# Mutating a minibinder against an Actinomadura metalloprotease

The target is a metalloprotease from Actinomadura.

Target sequence: MRRTGRRTSRGRRTAWGGDGAVKVTVVRSGGFAGIRRRGEADSATDPMLARLAGRVDLSSVPPPGRIPDQFVYEIDIDGRHATVGEAQLSGPLRELVHHVLATGQPGG

Starting binder sequence: QLLSPEEFRTMMRRLRRRIRQLMREAGDNPAALRLVIMHGKRFFRRLAEFNDNMSDAELVRLQRELRRLHREIQREIERERRRRQ

Co-folded model of the target and the binder:
Amino acid sequence: MRRTGRRTSRGRRTAWGGDGAVKVTVVRSGGFAGIRRRGEADSATDPMLARLAGRVDLSSVPPPGRIPDQFVYEIDIDGRHATVGEAQLSGPLRELVHHVLATGQPGG
Amino acid sequence: QLLSPEEFRTMMRRLRRRIRQLMREAGDNPAALRLVIMHGKRFFRRLAEFNDNMSDAELVRLQRELRRLHREIQREIERERRRRQ
């Protein structure tokens, strides 16, 4: 009884979960100090996450350039992956990344 | 999200190393040397106020400031090179 292909209802269509359900993982590496940070967040326990993630389109993010000592961010939103250099971290993507690293669980 | 004591010590050591590297890059260029010395003193004075209560957000800001300083130094070096023509 499942409808397929219909996009009329909802923010975003996912295979499982309802509209707005999302998980985000961010790993920051590099920088002059070489300090690695990881954050992970889940919309089930993070009320802001779905809105922040909804503004982000990982498919249009350019890869990092060769910049010495830049931070490099590895970002996963529901299994969609991107690697972004600090020079390309802007707008809604920066807001999402800072939120997840500031408030998310470190995970290990 | 504070840096751990070990992370803070590592960051301080690497910052000192980076400042020394920038001084070497500045060489005998007076304007570039003044920039490195001025900003280096400011960085360490500010970090002393944090001690080991520095947040990750503050580390990110320091990273950005250090990159900006490096670009300013490179501009002074290029300006000197052009004057020698």

All structures and effects described here are model predictions, and none has been checked by experiment.

1. Glu7Ala/Arg14Tyr/Asp56Pro/Arg67Asp is predicted to destabilize the complex severely relative to its parent, the starting binder, and no reliable pose emerges. In the parent, binder Glu7 and Asp56 form salt bridges with target Arg37, Asp56 also pairs with target Arg28, and binder Arg67 pairs with target Glu86. Binder Arg14 hydrogen-bonds to the backbone of target Phe32. All four charges are removed or reversed and a proline enters helix 3, so no single cause can be picked out.

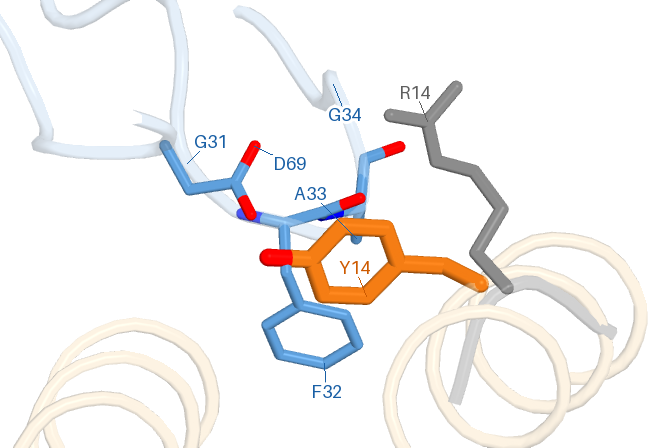
Arg14Tyr laid onto the parent's pose near target Phe32, Ala33 and Asp69, with the old side chain gray, the new one orange and target residues blue. These views use one predicted model apiece and draw its polar contacts as dashes; the text goes by what most predictions agree on, which may be fewer bonds.

2. Glu7Lys/Gln63Phe/Leu66Ser/Arg67Lys is also predicted to be strongly destabilizing, with no dependable placement. Binder Gln63, in helix 3, normally hydrogen-bonds to target Glu86 and the backbone of target Phe32 and Asp69, which a phenyl ring cannot do. Ser66 offers little to replace leucine's packing on Phe32, and Lys7 would bring a positive charge toward target Arg37. Any of these could contribute.

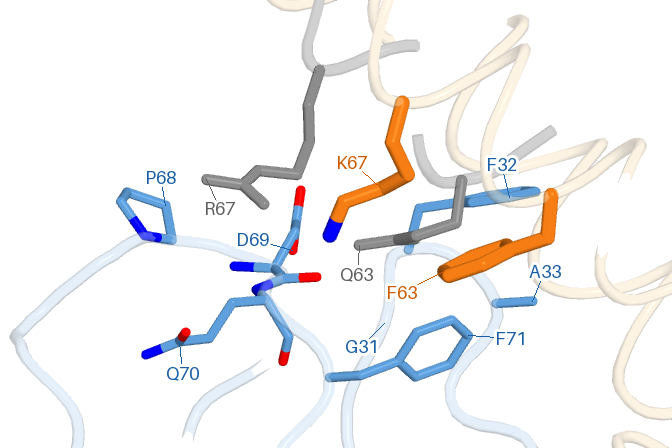
Gln63Phe and Arg67Lys overlaid on the parent's pose, beside target Phe32, Asp69 and Phe71.

3. Arg67Val alone is predicted to destabilize the complex greatly, leaving its geometry uncertain. The arginine lies against target Glu86 and forms a salt bridge with it, whereas valine is short and neutral. The likely problem is that this candidate leaves Glu86 without a positive partner.

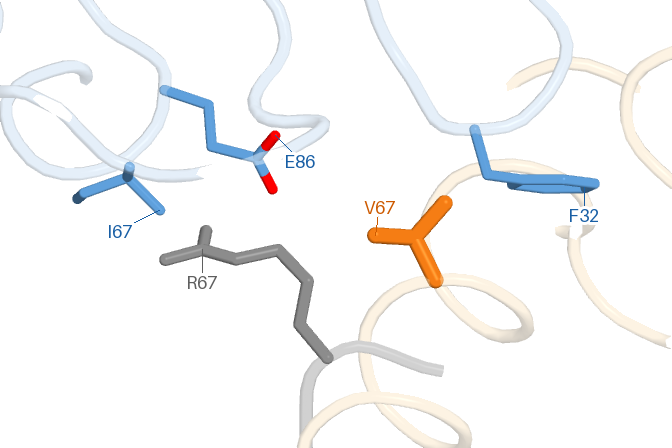
Arg67Val superposed on the parent's pose, with target Phe32, Ile67 and Glu86.

4. Met11Val is predicted to stabilize the complex, and this candidate becomes the parent. From helix 1, methionine touches target Phe32 and Ala33; valine keeps only Phe32, and binder Leu15 largely withdraws from that ring. A compact hydrophobic side chain may fit more easily here, but the contacts themselves do not account for the gain.

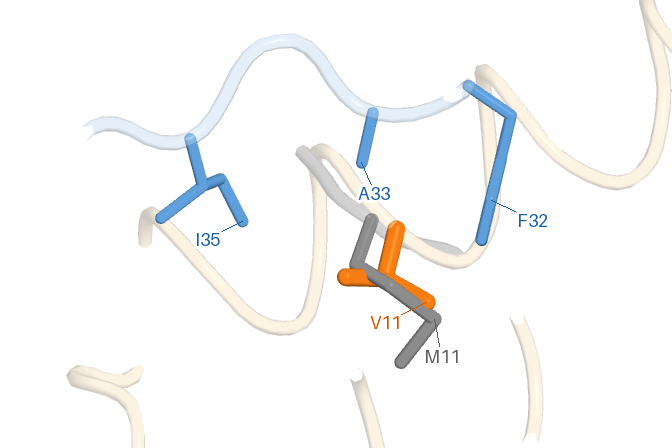
Met11Val beside target Phe32, Ala33 and Ile35.

5. With Arg14Leu/Leu15Asp/Val60Ile/Gln63Lys, the prediction is marked destabilization and no trustworthy pose. Leu14 cannot reproduce arginine's hydrogen bond to the target Phe32 backbone, and Asp15 puts a charge near that aromatic ring. Ile60 adds bulk where valine meets target Phe71, while Lys63 replaces a neutral amide that fits among several backbone groups. Their separate costs are unknown.

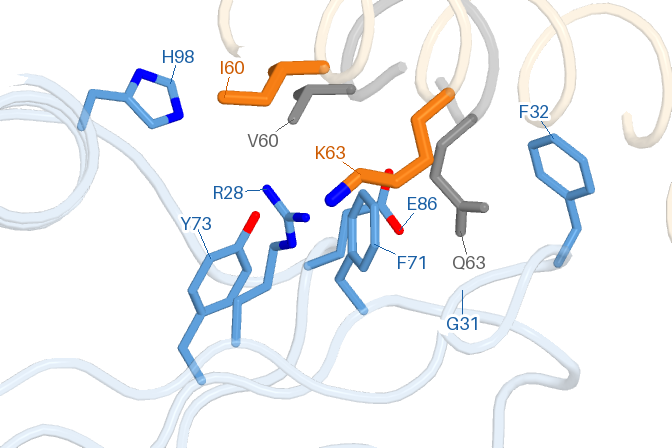
Gln63Lys and Val60Ile placed on the parent's pose near target Arg28, Phe32, Phe71 and Glu86.

6. His70Arg leaves predicted stability essentially unchanged and is not kept. The histidine, in helix 3, has no persistent contact, while arginine reaches target Asp69 to form a salt bridge. Binder Arg18 also settles against Asp69, and binder Leu15 returns to target Phe32. Since Arg18 already pairs with Asp69, a second positive partner may add little.

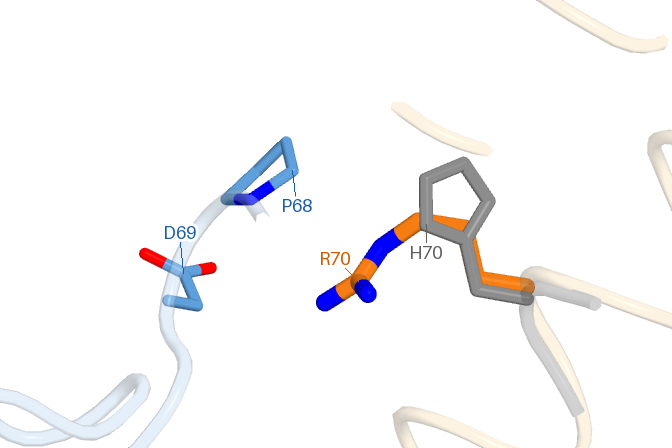
His70Arg next to target Pro68 and Asp69.

7. Glu7Lys/Asp56Gly/Gln63Glu/Leu66Tyr is predicted to destabilize the complex sharply, and cannot be positioned with confidence. Both binder acids that pair with target Arg37 disappear, and glycine tends to loosen a helix. Glu63 would set a carboxylate near target Glu86, and Tyr66 is bulkier than the leucine resting on target Phe32. Poor charge matching is a plausible, though not isolated, cause.

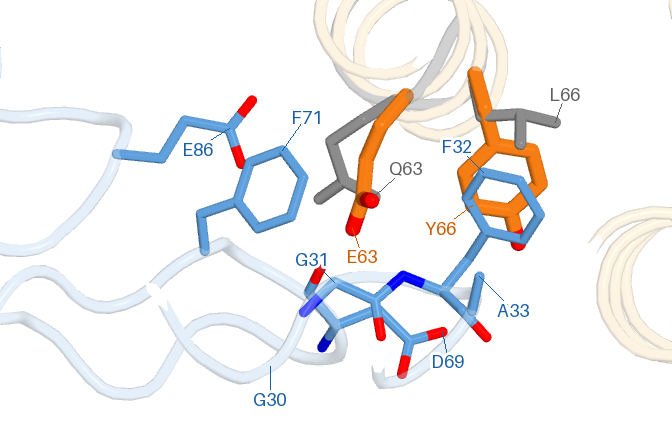
Gln63Glu and Leu66Tyr mapped onto the parent's pose around target Phe32, Asp69 and Glu86.

8. Val11Met/Phe50Lys/Gln63Asn/Leu66Phe is predicted to be about neutral, so the parent stays. The shorter Asn63 keeps the backbone hydrogen bonds to target Phe32 and Asp69 but loses the one to target Glu86, against which binder Arg67 also stops packing. Phe66 touches both Phe32 and Asp69, Met11 regains target Ala33, and binder position 50, in helix 2, stays off the interface. Gains and losses may cancel, but in this setting an amide at 63 evidently need not reach Glu86.

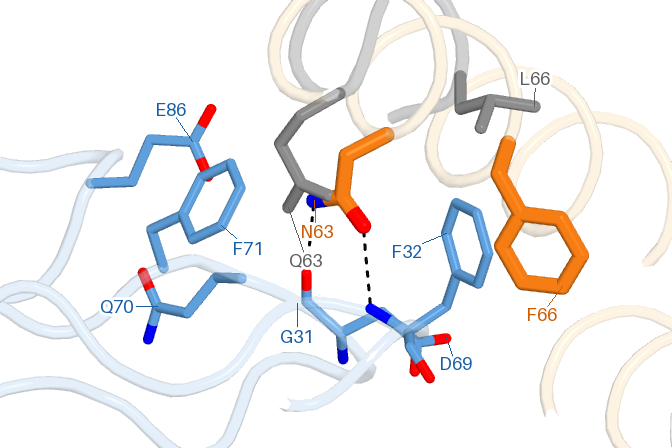
Gln63Asn and Leu66Phe among target Gly31, Phe32, Asp69, Phe71 and Glu86.

9. Asp56Val is predicted to destabilize the complex substantially. Valine still lies against target Arg37, but the salt bridges to that residue and to target Arg28 are gone, and binder Arg67 no longer packs against target Glu86. A new backbone hydrogen bond from binder Leu2 to Arg37 does not make up for this. The position appears to need its negative charge, which serves two arginines at once.

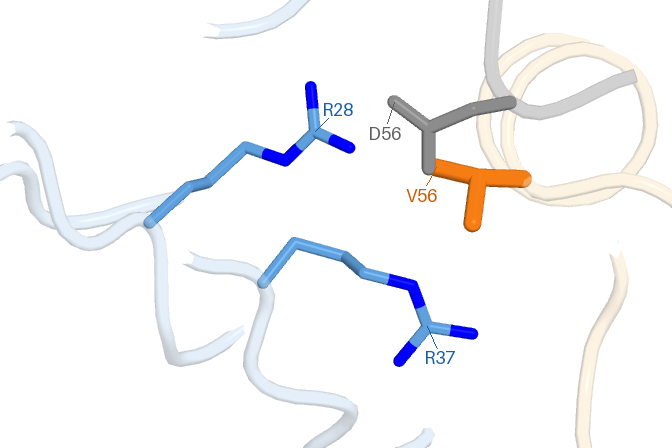
Asp56Val facing target Arg28 and Arg37.

10. For Leu3His/Val11Leu/Leu15Gly/Arg67Glu, the model predicts a large destabilization and a shifted pose. Glu67 only grazes target Glu86, now a like charge, and Leu11 sits on target Ala33 instead of Phe32. His3 and Gly15 make little or no contact. Binder Phe43 arrives on Phe32, but binder Glu7 loses its hold on target Ile35 and Arg37. Charge reversal may help drive this rearrangement, although the mutations cannot be separated.

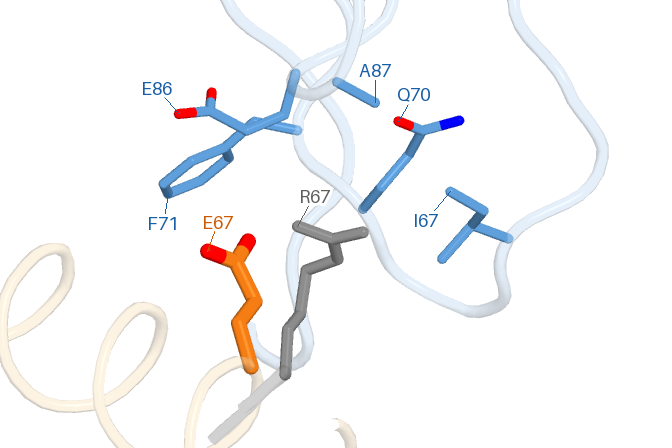
Arg67Glu near target Gln70, Phe71 and Glu86.

11. Leu3Asp/Arg14Trp/Leu62Trp/Gln63Trp is predicted to be heavily destabilizing and yields no convincing pose. Binder Leu3 makes only glancing contacts, but Arg14, Leu62 and Gln63 all close around target Phe32. Three indole rings would probably crowd that site and disrupt the hydrogen bonds to its backbone.

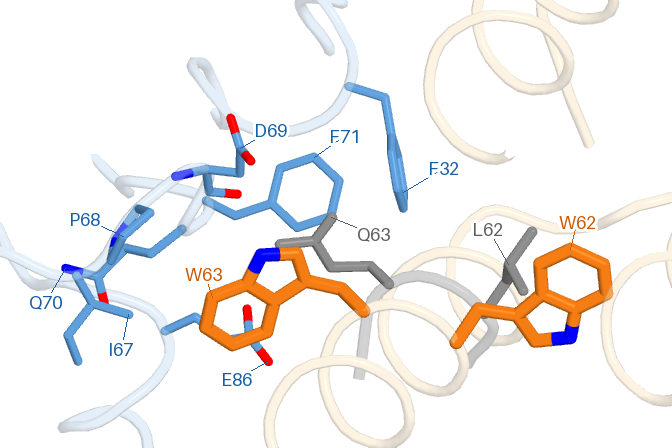
Gln63Trp and Leu62Trp with target Phe32, Asp69, Phe71 and Glu86.

12. Val11Gln by itself is predicted to destabilize the complex drastically, with no well-defined pose. Valine, like the original methionine, offers target Phe32 a nonpolar surface. Glutamine is similar to methionine in length, so the likelier difficulty is its polar amide, which is costly to bury without a hydrogen-bond partner.

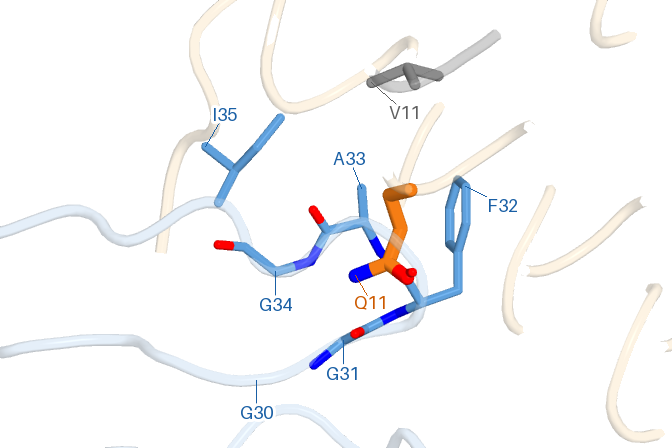
Val11Gln set onto the parent's pose beside target Phe32, Ala33 and Ile35.

13. Glu7Ser/Leu59Ile/Leu62Tyr/Arg67Glu brings a steep predicted destabilization, and the binder's position is unresolved. Ser7 and Glu67 cannot form the parent's salt bridges to target Arg37 and Glu86, respectively. Ile59 and Tyr62 meanwhile reshape the leucine surface that receives target Phe32. Charge and shape may both be involved.

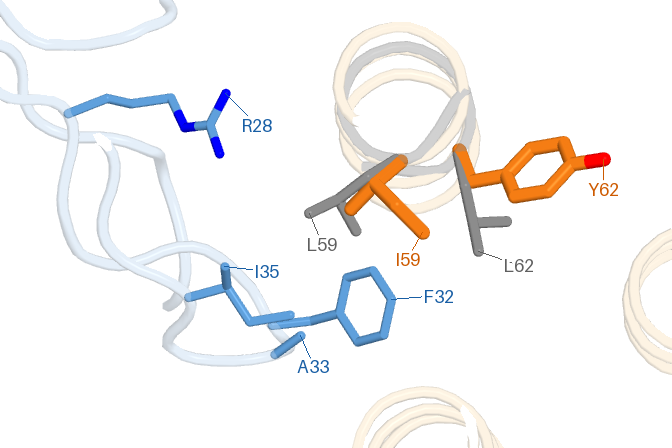
Leu59Ile and Leu62Tyr overlaid on the parent's pose near target Phe32 and Ile35.

14. Leu59Ile on its own is predicted to destabilize the complex strongly. From helix 3, leucine packs against target Phe32 and Ile35, whereas isoleucine merely brushes these and Ala33. The two side chains are equal in size and similarly hydrophobic, which points to shape: branching nearer the backbone seems to spoil the fit.

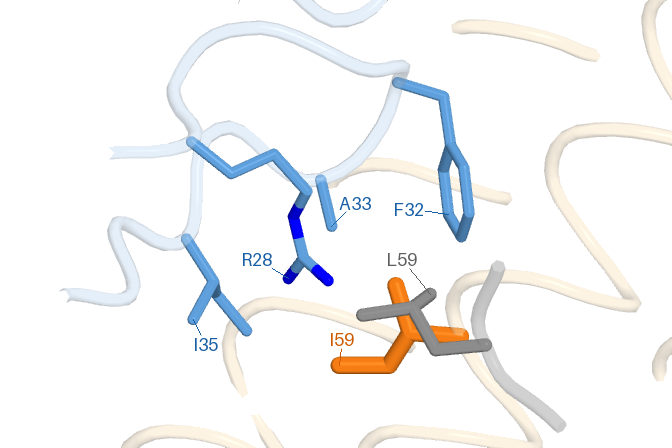
Leu59Ile alongside target Arg28, Phe32, Ala33 and Ile35.

15. Gln63Asn/Arg64Lys/Arg67Val/His70Arg is predicted to stabilize the complex and becomes the new parent. Lys64 forms a salt bridge with target Glu86, which Arg64 had scarcely reached. Val67 now packs against target Asp69 and Gln70, and Arg70 against target Pro68. Asn63 retains both backbone hydrogen bonds, while binder Leu15 and Leu59 gain contacts with target Phe32 and Phe71, respectively. Arg67Val was very costly in candidate 3, so Lys64 plausibly makes it acceptable by taking over the pairing with Glu86. The gain, however, can only be assigned to the whole set.

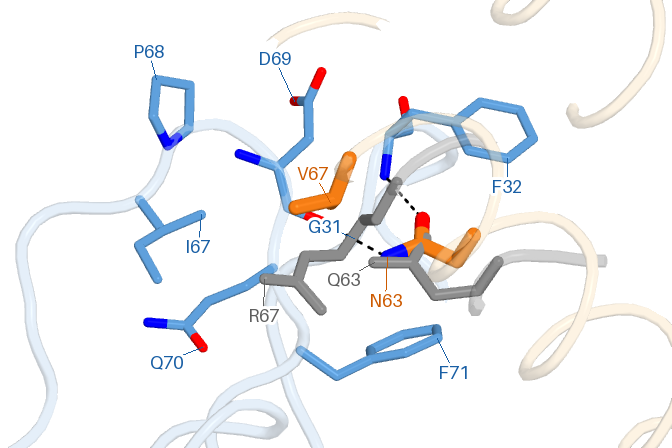
Gln63Asn and Arg67Val against target Phe32, Pro68, Asp69, Gln70 and Phe71.

16. Thr10Val has no appreciable predicted effect on stability and is set aside. Exchanging a hydroxyl for a methyl group turns a marginal contact between helix 1 and target Ala33 into steady packing. That patch is probably too small to matter.

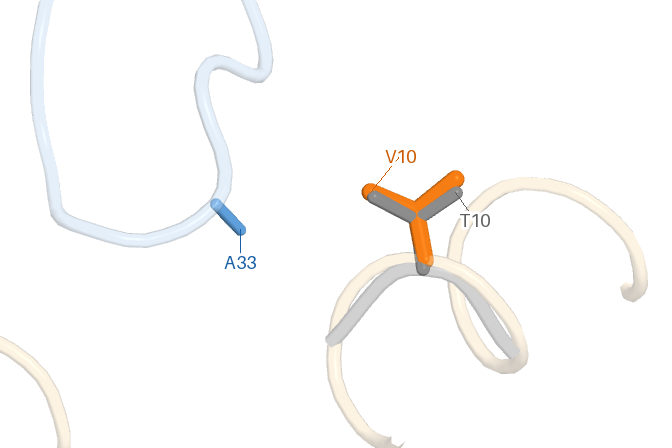
Thr10Val next to target Ala33.

17. Leu15Val/Arg18Leu/Leu59Met/Asn63His is predicted to destabilize the complex, and the parent is retained. Leu18 gives up the salt bridge to target Asp69, and Met59 loses target Phe32, although Val15 still touches it. His63 gains a hydrogen bond to target Glu86 but drops the one to the Asp69 backbone, and binder Lys64 loses its salt bridge to Glu86. Together these losses seem to outweigh the new bond.

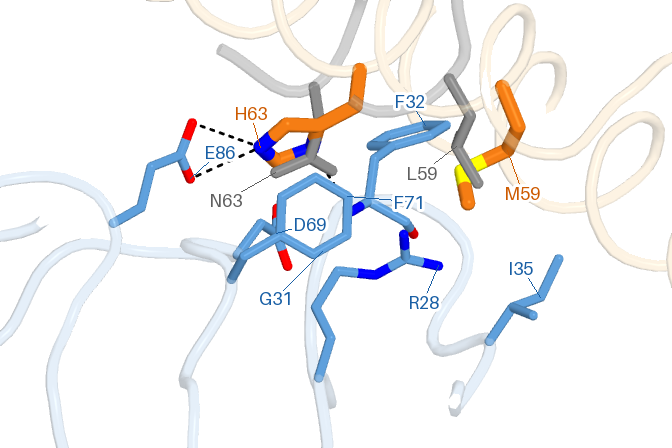
Asn63His and Leu59Met with target Phe32, Ile35, Asp69, Phe71 and Glu86.

The best design is candidate 15, which carries Met11Val/Gln63Asn/Arg64Lys/Arg67Val/His70Arg. It is predicted to form a much more stable complex than the starting binder, with a confidently modelled interface.

Final binder sequence: QLLSPEEFRTVMRRLRRRIRQLMREAGDNPAALRLVIMHGKRFFRRLAEFNDNMSDAELVRLNKELVRLRREIQREIERERRRRQ

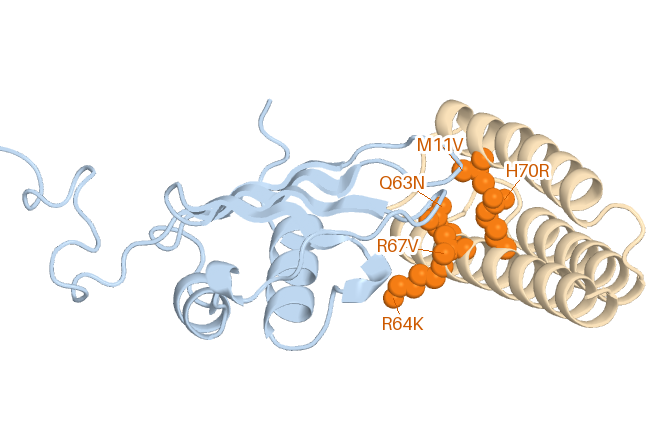
The whole final complex, with the target pale blue, the binder pale orange and side chains that differ from the start as orange spheres.

The predictions favor a closely fitted hydrophobic pocket for target Phe32, built from binder Val11, Leu15, Leu59, Leu62 and Leu66 on helices 1 and 3, with Val60 against target Phe71. Position 11 does best small and nonpolar, and position 59 as leucine. Binder Arg14 and an amide at 63, asparagine or glutamine, supply hydrogen bonds to the backbone of the target's loops.

Around this core, the favored designs match the target's charges: binder Asp56 for target Arg28 and Arg37, binder Glu7 for Arg37, binder Arg18 for target Asp69, and a positive side chain for target Glu86. That last partner can be Arg67, or Lys64 when accompanied by Asn63, Val67 and Arg70. Single mutations argue against glutamine at 11, isoleucine at 59, removing the acid at 56 and leaving Glu86 unpaired. Combined mutations also suggest, less directly, avoiding reversed charges and several bulky rings around Phe32. Extra edge contacts from position 10 or 70 are predicted to bring little on their own.